# Minibinder variants against an HTH cro/C1-type domain-containing protein

Target, an HTH cro/C1-type domain-containing protein: MTPFGRRMRELRAARGATLTEMATAIGVSPTYLSALETGKRGKPTWALVQRIIAYFNVIWDEAEDLQRLAEVSHPRVTVDTAGLSPEATELANLLAVEIAHLPPEAVAELLGRLKILRKRA

Starting binder: SSLSREEKIALIKKRIAFAIFEYEEAERNLRKYTKKFAASGGGDKDAEKKVGETIEMLLMWERKIRSLKRVLRALQA

Computed backbone of the complex, before any changes:
Amino acid sequence: MTPFGRRMRELRAARGATLTEMATAIGVSPTYLSALETGKRGKPTWALVQRIIAYFNVIWDEAEDLQRLAEVSHPRVTVDTAGLSPEATELANLLAVEIAHLPPEAVAELLGRLKILRKRA
Amino acid sequence: SSLSREEKIALIKKRIAFAIFEYEEAERNLRKYTKKFAASGGGDKDAEKKVGETIEMLLMWERKIRSLKRVLRALQA
């Protein structure tokens, strides 16, 4: 499941809407919407995110949250470290192997640390 | 929220433009389906359903445009 798919399911559940009702309102098939919610489809287009924002009638901060979550919701990610430091190459390769085996709290800790370091850059 | 005031204004204007485009598309579709339903003498149940769905789209986009314009005014004040 992607960050965007989880958030979308939460919003849809809070509204009490079926997949079919929402899919009709935003102009996609129920099959496509289900795949997006479960993370079987990749990052939604900007246009689709705007239709989802309009459907849920979310305020500015929540709309920005949805847009940012969409940007980090590619379920298959490639990291090109060519020309980067040896440490960058090692980090990317270790993460690719280990991420499926890390407990959720360890993944959350690593994500939190990365966000802190990003802010300092 | 790392966006500057100017960046937020530009983003909202882009969202407003998109919402207006979607509203105008829904208006065109409403006219199309209303004509199709009327031409059938009320027998085209698919056209009837699409009229209702398109009215809901119009209301959704109108609400979004109003909301976005309110935010834009607040940022430009």

All structures and mutation effects described here come from computation, and none has been measured.

## E to K at position 22, M to L at position 57

This variant ranks far lower than the starting design and has no reliable predicted placement. Binder E22 forms a salt bridge with target R51, while binder M57 only grazes target T24 and A25. Lysine may repel the arginine, although the two mutations are not tested separately.

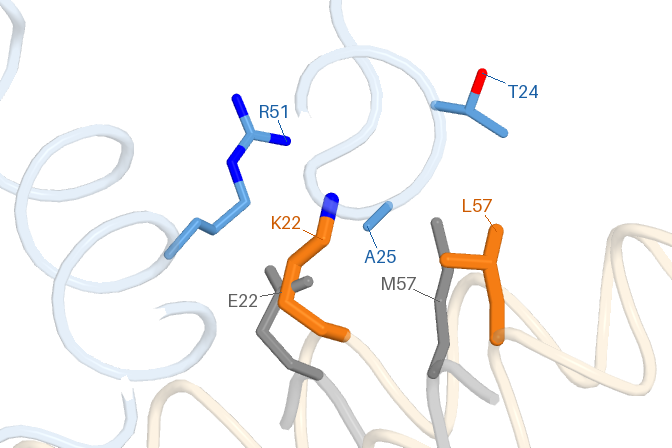
E to K at 22 and M to L at 57, with old side chains gray, new ones orange and target T24, A25 and R51 blue. Throughout, dashed lines are the polar contacts of just the one model drawn; only those that persist from model to model count as bonds in the text.

## M to Y at position 60

Tyrosine here is predicted to be harmful. Binder M60 rests against target A54 and Y55, and the variant cannot be docked with confidence. A flexible methionine may fit this helical surface better than a rigid ring.

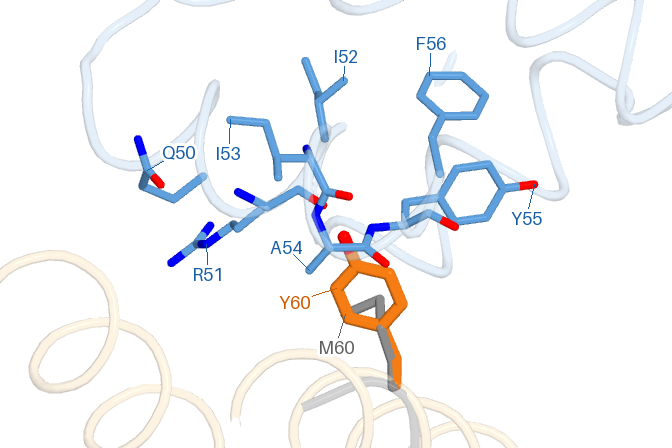
M to Y at 60, overlaid on the earlier pose near target A54 and Y55.

## W to I at position 61

With isoleucine, the design ranks far lower. Binder W61 lies against target R51 and A54, and without it the binding mode is uncertain. A short, branched side chain probably cannot replace a broad ring alongside arginine.

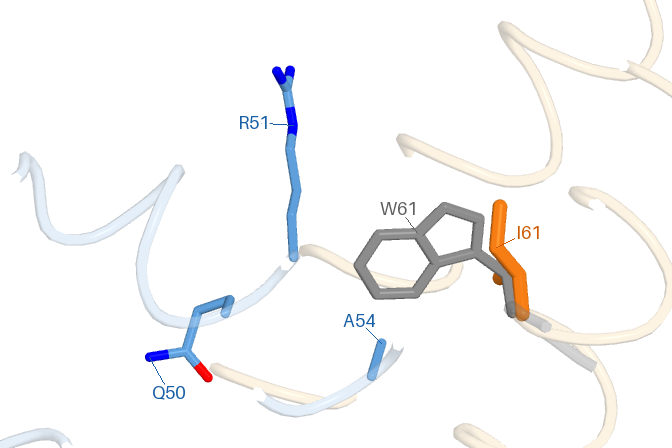
W to I at 61, overlaid on the earlier pose near target Q50, R51 and A54.

## L to Y at position 3, R to I at 15, F to L at 18, M to F at 60

Together these mutations rank lower, leaving no dependable pose. They remove binder R15, which pairs with target E64, and the binder's F18 ring, which spans target W46, A47, Q50 and R51. Either loss could matter, as could the other two changes.

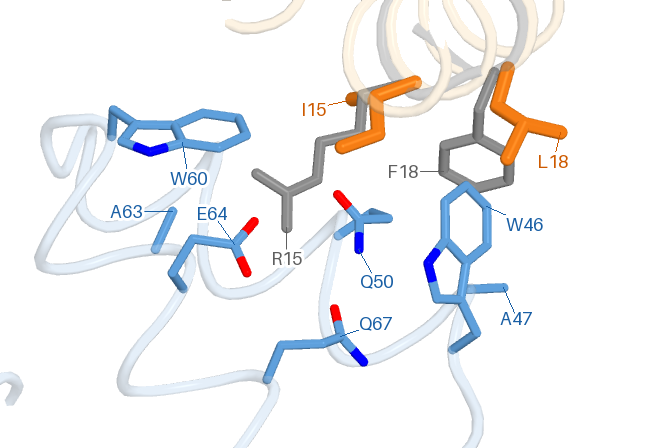
F to L at 18 and R to I at 15, on the earlier pose near target W46, Q50 and E64.

## L to H at position 11, R to T at 15, M to Q at 57, M to Y at 60

The combination is predicted to be harmful, and its interface is unresolved. It puts a polar ring where binder L11 meets target W60, removes the salt bridge to target E64 and repeats a tyrosine that was unfavorable alone.

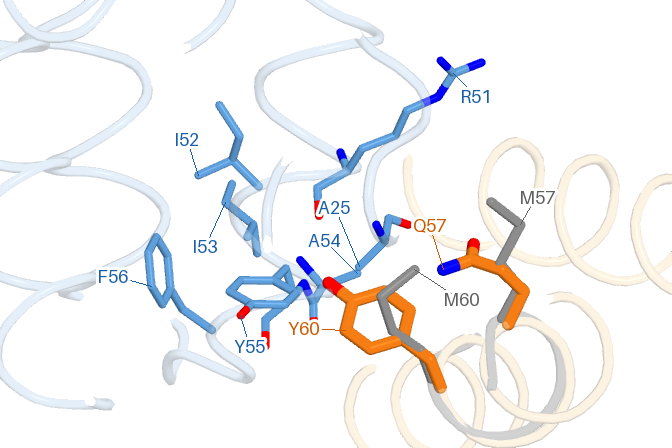
M to Y at 60 and M to Q at 57, on the earlier pose near target A25, A54 and Y55.

## L to W at position 3, K to E at 14, E to W at 22, W to Q at 61

This set ranks far lower, so the start remains the working design. No trustworthy complex emerges. Binder K14, which leans on target W46, reverses charge, and both binder E22 and W61, partners of target R51, are replaced. Losing that tryptophan is a plausible cause, given the isoleucine result.

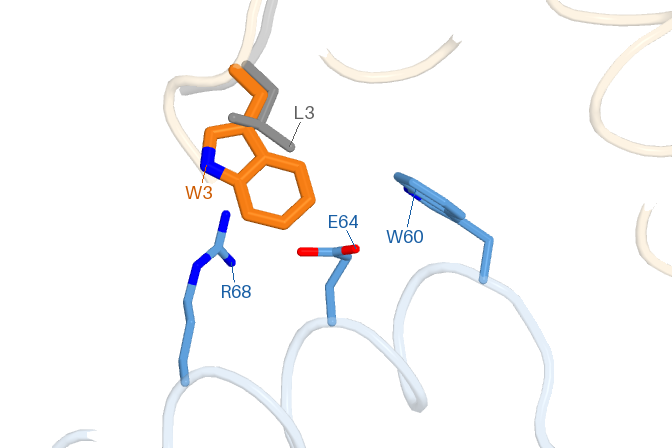
L to W at 3, on the earlier pose near target W60, E64 and R68.

## I to Y at position 12, M to I at position 57

The pair ranks higher and becomes the working design. Binder I57 settles against target A25, which methionine only brushed. Binder Y12 just skims target W60 and E64, whereas isoleucine sat against that tryptophan. Elsewhere, binder V71 and A74 now meet target W60, and binder R15 hydrogen-bonds to target Q50, suggesting a closer overall fit.

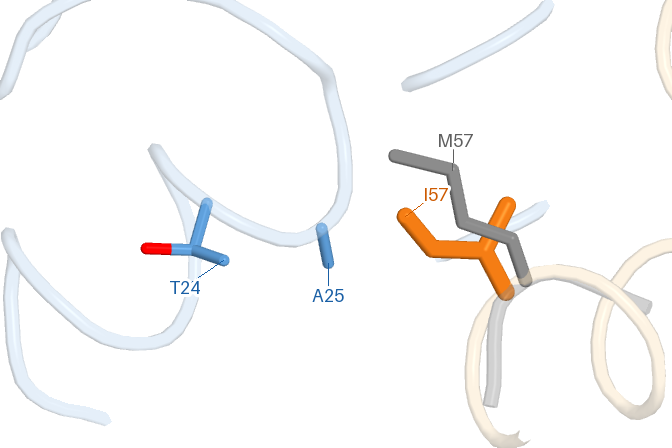
M to I at 57, beside target T24 and A25.

## I to T at position 57

Threonine ranks lower. Smaller and more polar than isoleucine, it scarcely reaches target A25, which suggests that nonpolar packing is useful here.

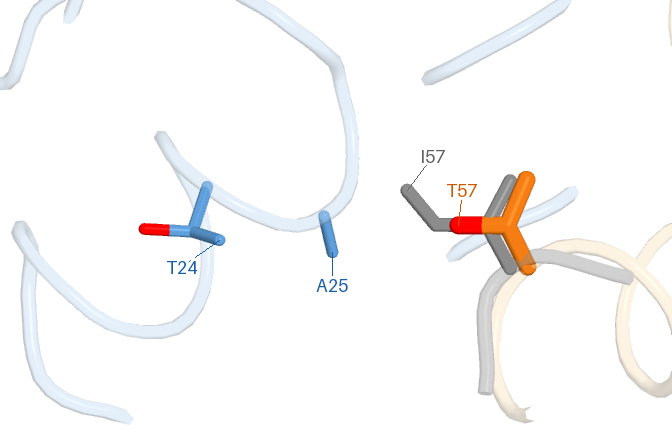
I to T at 57, beside target T24 and A25.

## E to W at position 22

This mutation is predicted to be harmless, but brings no gain and is not kept. The salt bridge to target R51 gives way to packing against target Q50 in a different pose, which may compensate.

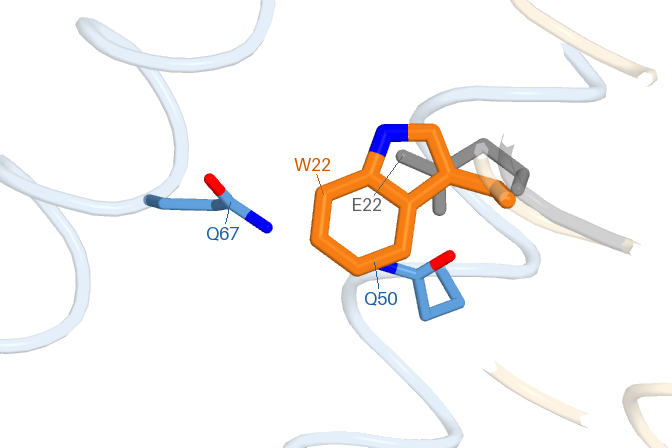
E to W at 22 near target Q50 and Q67, with the old binder overlaid on the new pose.

## L to K at position 59, K to R at position 64

The pair is predicted to be helpful and is carried forward. Binder R64 keeps lysine's contact with target A54 and its hydrogen bond to the target V58 backbone, and also reaches target I53. Binder position 59 makes no lasting contact either way. Binder S67 gains a hydrogen bond to target N57, and binder V71 meets target I59. These additions may outweigh binder R63 approaching the like-charged target R15.

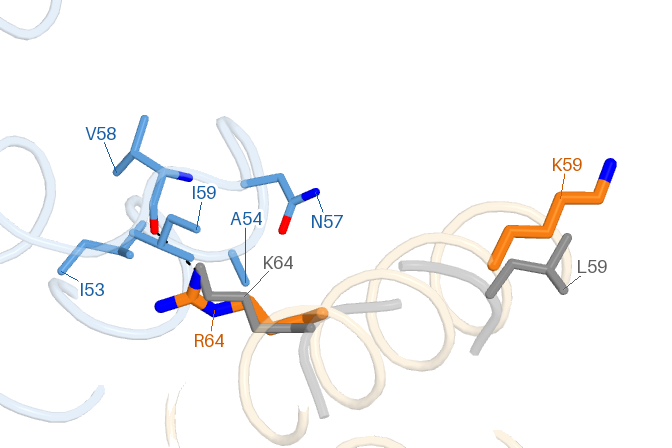
K to R at 64 and L to K at 59, with target I53, A54, N57 and V58.

## E to H at position 22, V to L at position 71

The ranking is essentially unchanged, and the working design stays. In an altered pose, binder H22 hydrogen-bonds to target Q50 in place of the salt bridge to target R51. Binder L71 loses valine's contacts with target I59 and W60.

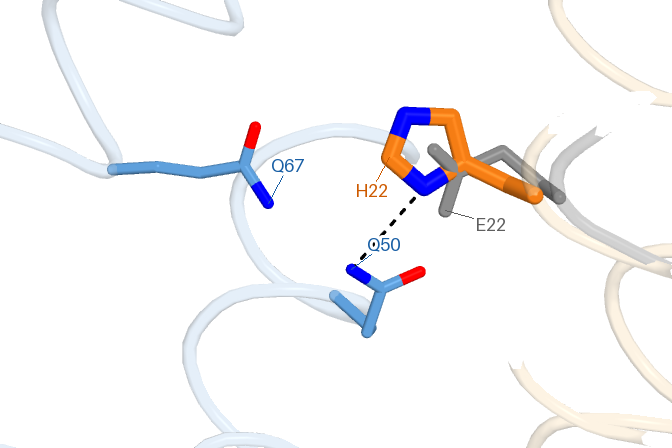
E to H at 22 near target Q50 and Q67, with the old binder overlaid on the new pose.

## Y to F at position 12, R to D at position 63

This variant ranks lower. In the working design, binder Y12 now hydrogen-bonds to target E64 and the target W60 backbone. Phenylalanine touches that tryptophan but lacks the hydroxyl for these bonds. Binder D63 removes the like-charge pairing but loses contact with target N57. The hydrogen bonds from binder R15 and S67 also disappear, as does binder V71's contact with target I59, and neither mutation can be blamed alone.

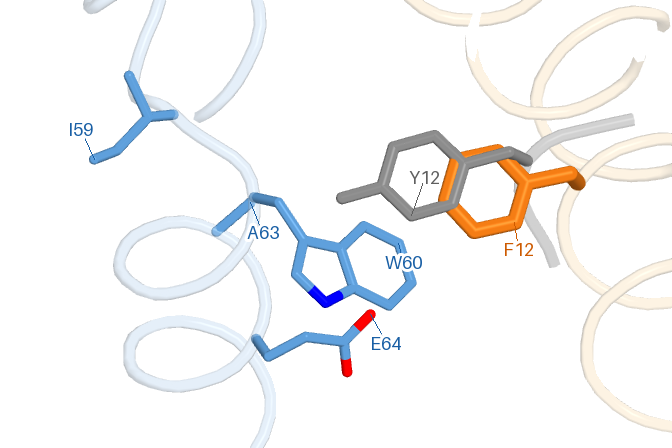
Y to F at 12, beside target I59, W60, A63 and E64.

## R to H at position 15, R to L at 64, S to T at 67, V to W at 71

These four are predicted to be very harmful, and the binder's placement becomes unreliable. They replace the polar partners of target Q50, E64, V58 and N57, and add a bulky ring where valine met target I59 and W60. Lost bonds and crowding could both contribute.

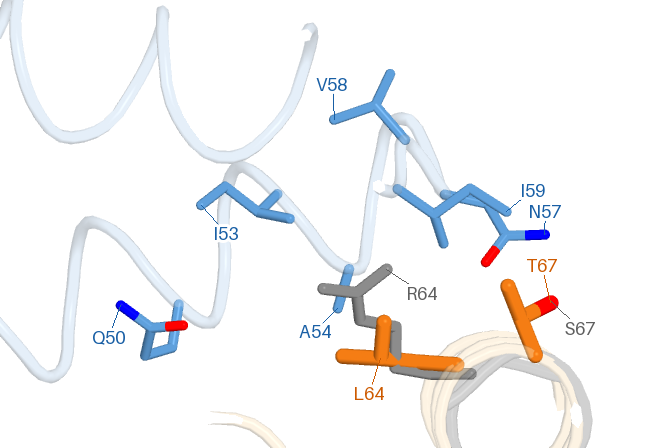
R to L at 64 and S to T at 67, on the earlier pose near target A54, N57 and V58.

## R to S at position 64

Serine ranks higher and enters the working design. It touches only target A54, giving up target I53 and the bond to the target V58 backbone. The contacts do not explain the gain, but that bond appears dispensable.

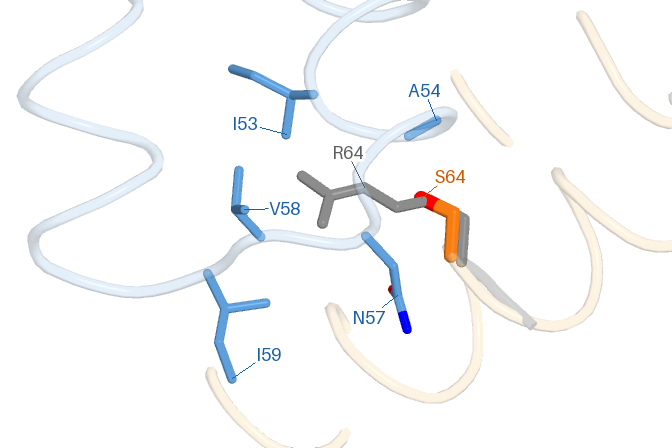
R to S at 64, beside target I53, A54 and V58.

## F to D at position 18

Aspartate ranks far lower and yields no credible pose. Binder F18 covers target W46, A47 and Q50, so the mutation probably trades broad aromatic packing for a charge that is costly to bury.

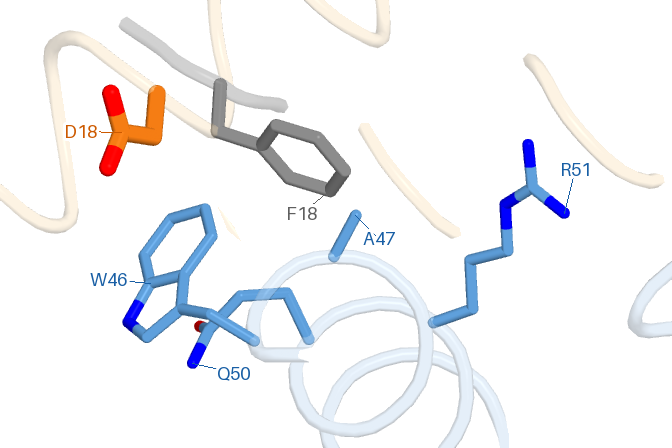
F to D at 18, with target W46, A47, Q50 and R51.

## E to W at position 48, K to L at 59, S to H at 64, V to A at 71

The set is predicted to be helpful, and all four are kept. Where serine met only target A54, binder H64 also reaches target I53 and N57, hydrogen-bonding to the latter. Binder A71 retains target W60 but loses target I59. Binder Y12 now rests against both, while binder A74 leaves the tryptophan. Binder positions 48 and 59 have no consistent target contact. Histidine may contribute, but its effect is not isolated.

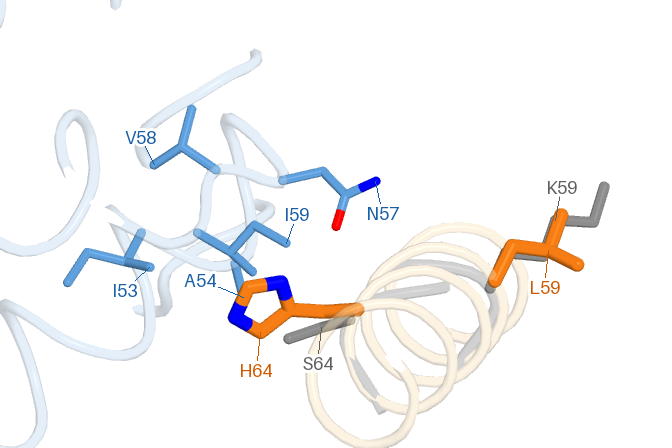
S to H at 64 and K to L at 59, with target I53, A54 and N57.

## The final design

This last variant is the best overall, ranking far higher than the start, with a confidently predicted interface. Its net mutations are I to Y at position 12, E to W at 48, M to I at 57, K to H at 64 and V to A at 71.

Final binder: SSLSREEKIALYKKRIAFAIFEYEEAERNLRKYTKKFAASGGGDKDAWKKVGETIEILLMWERHIRSLKRALRALQA

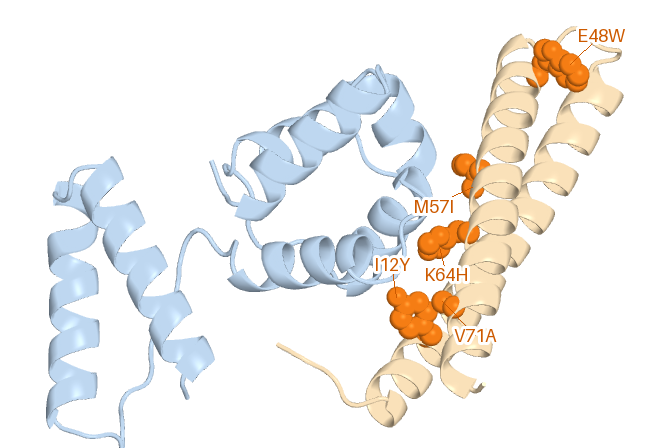
The final complex, with the target pale blue, the binder pale orange and side chains that differ from the start as orange spheres.

## What this target wants from a binder

The predictions most clearly favor an aromatic residue on each binder helix: F18 against target W46, A47 and Q50, and W61 against target R51 and A54. Nearby, they favor nonpolar side chains without rings, with binder I57 on target A25 and binder M60 on target A54 and Y55.

Evidence from combined mutations supports binder Y12, which both packs and hydrogen-bonds around target W60, and binder R15, which engages target Q50 and E64. Binder position 64 needs no long, positive side chain, as serine and histidine both appear in higher-ranking designs. Binder position 22 tolerates tryptophan or histidine, though the pose changes in those variants.

The predictions argue against aspartate at binder position 18, isoleucine at 61, tyrosine at 60 and threonine at 57. Less certainly, they also disfavor a positive charge at binder position 22, facing target R51.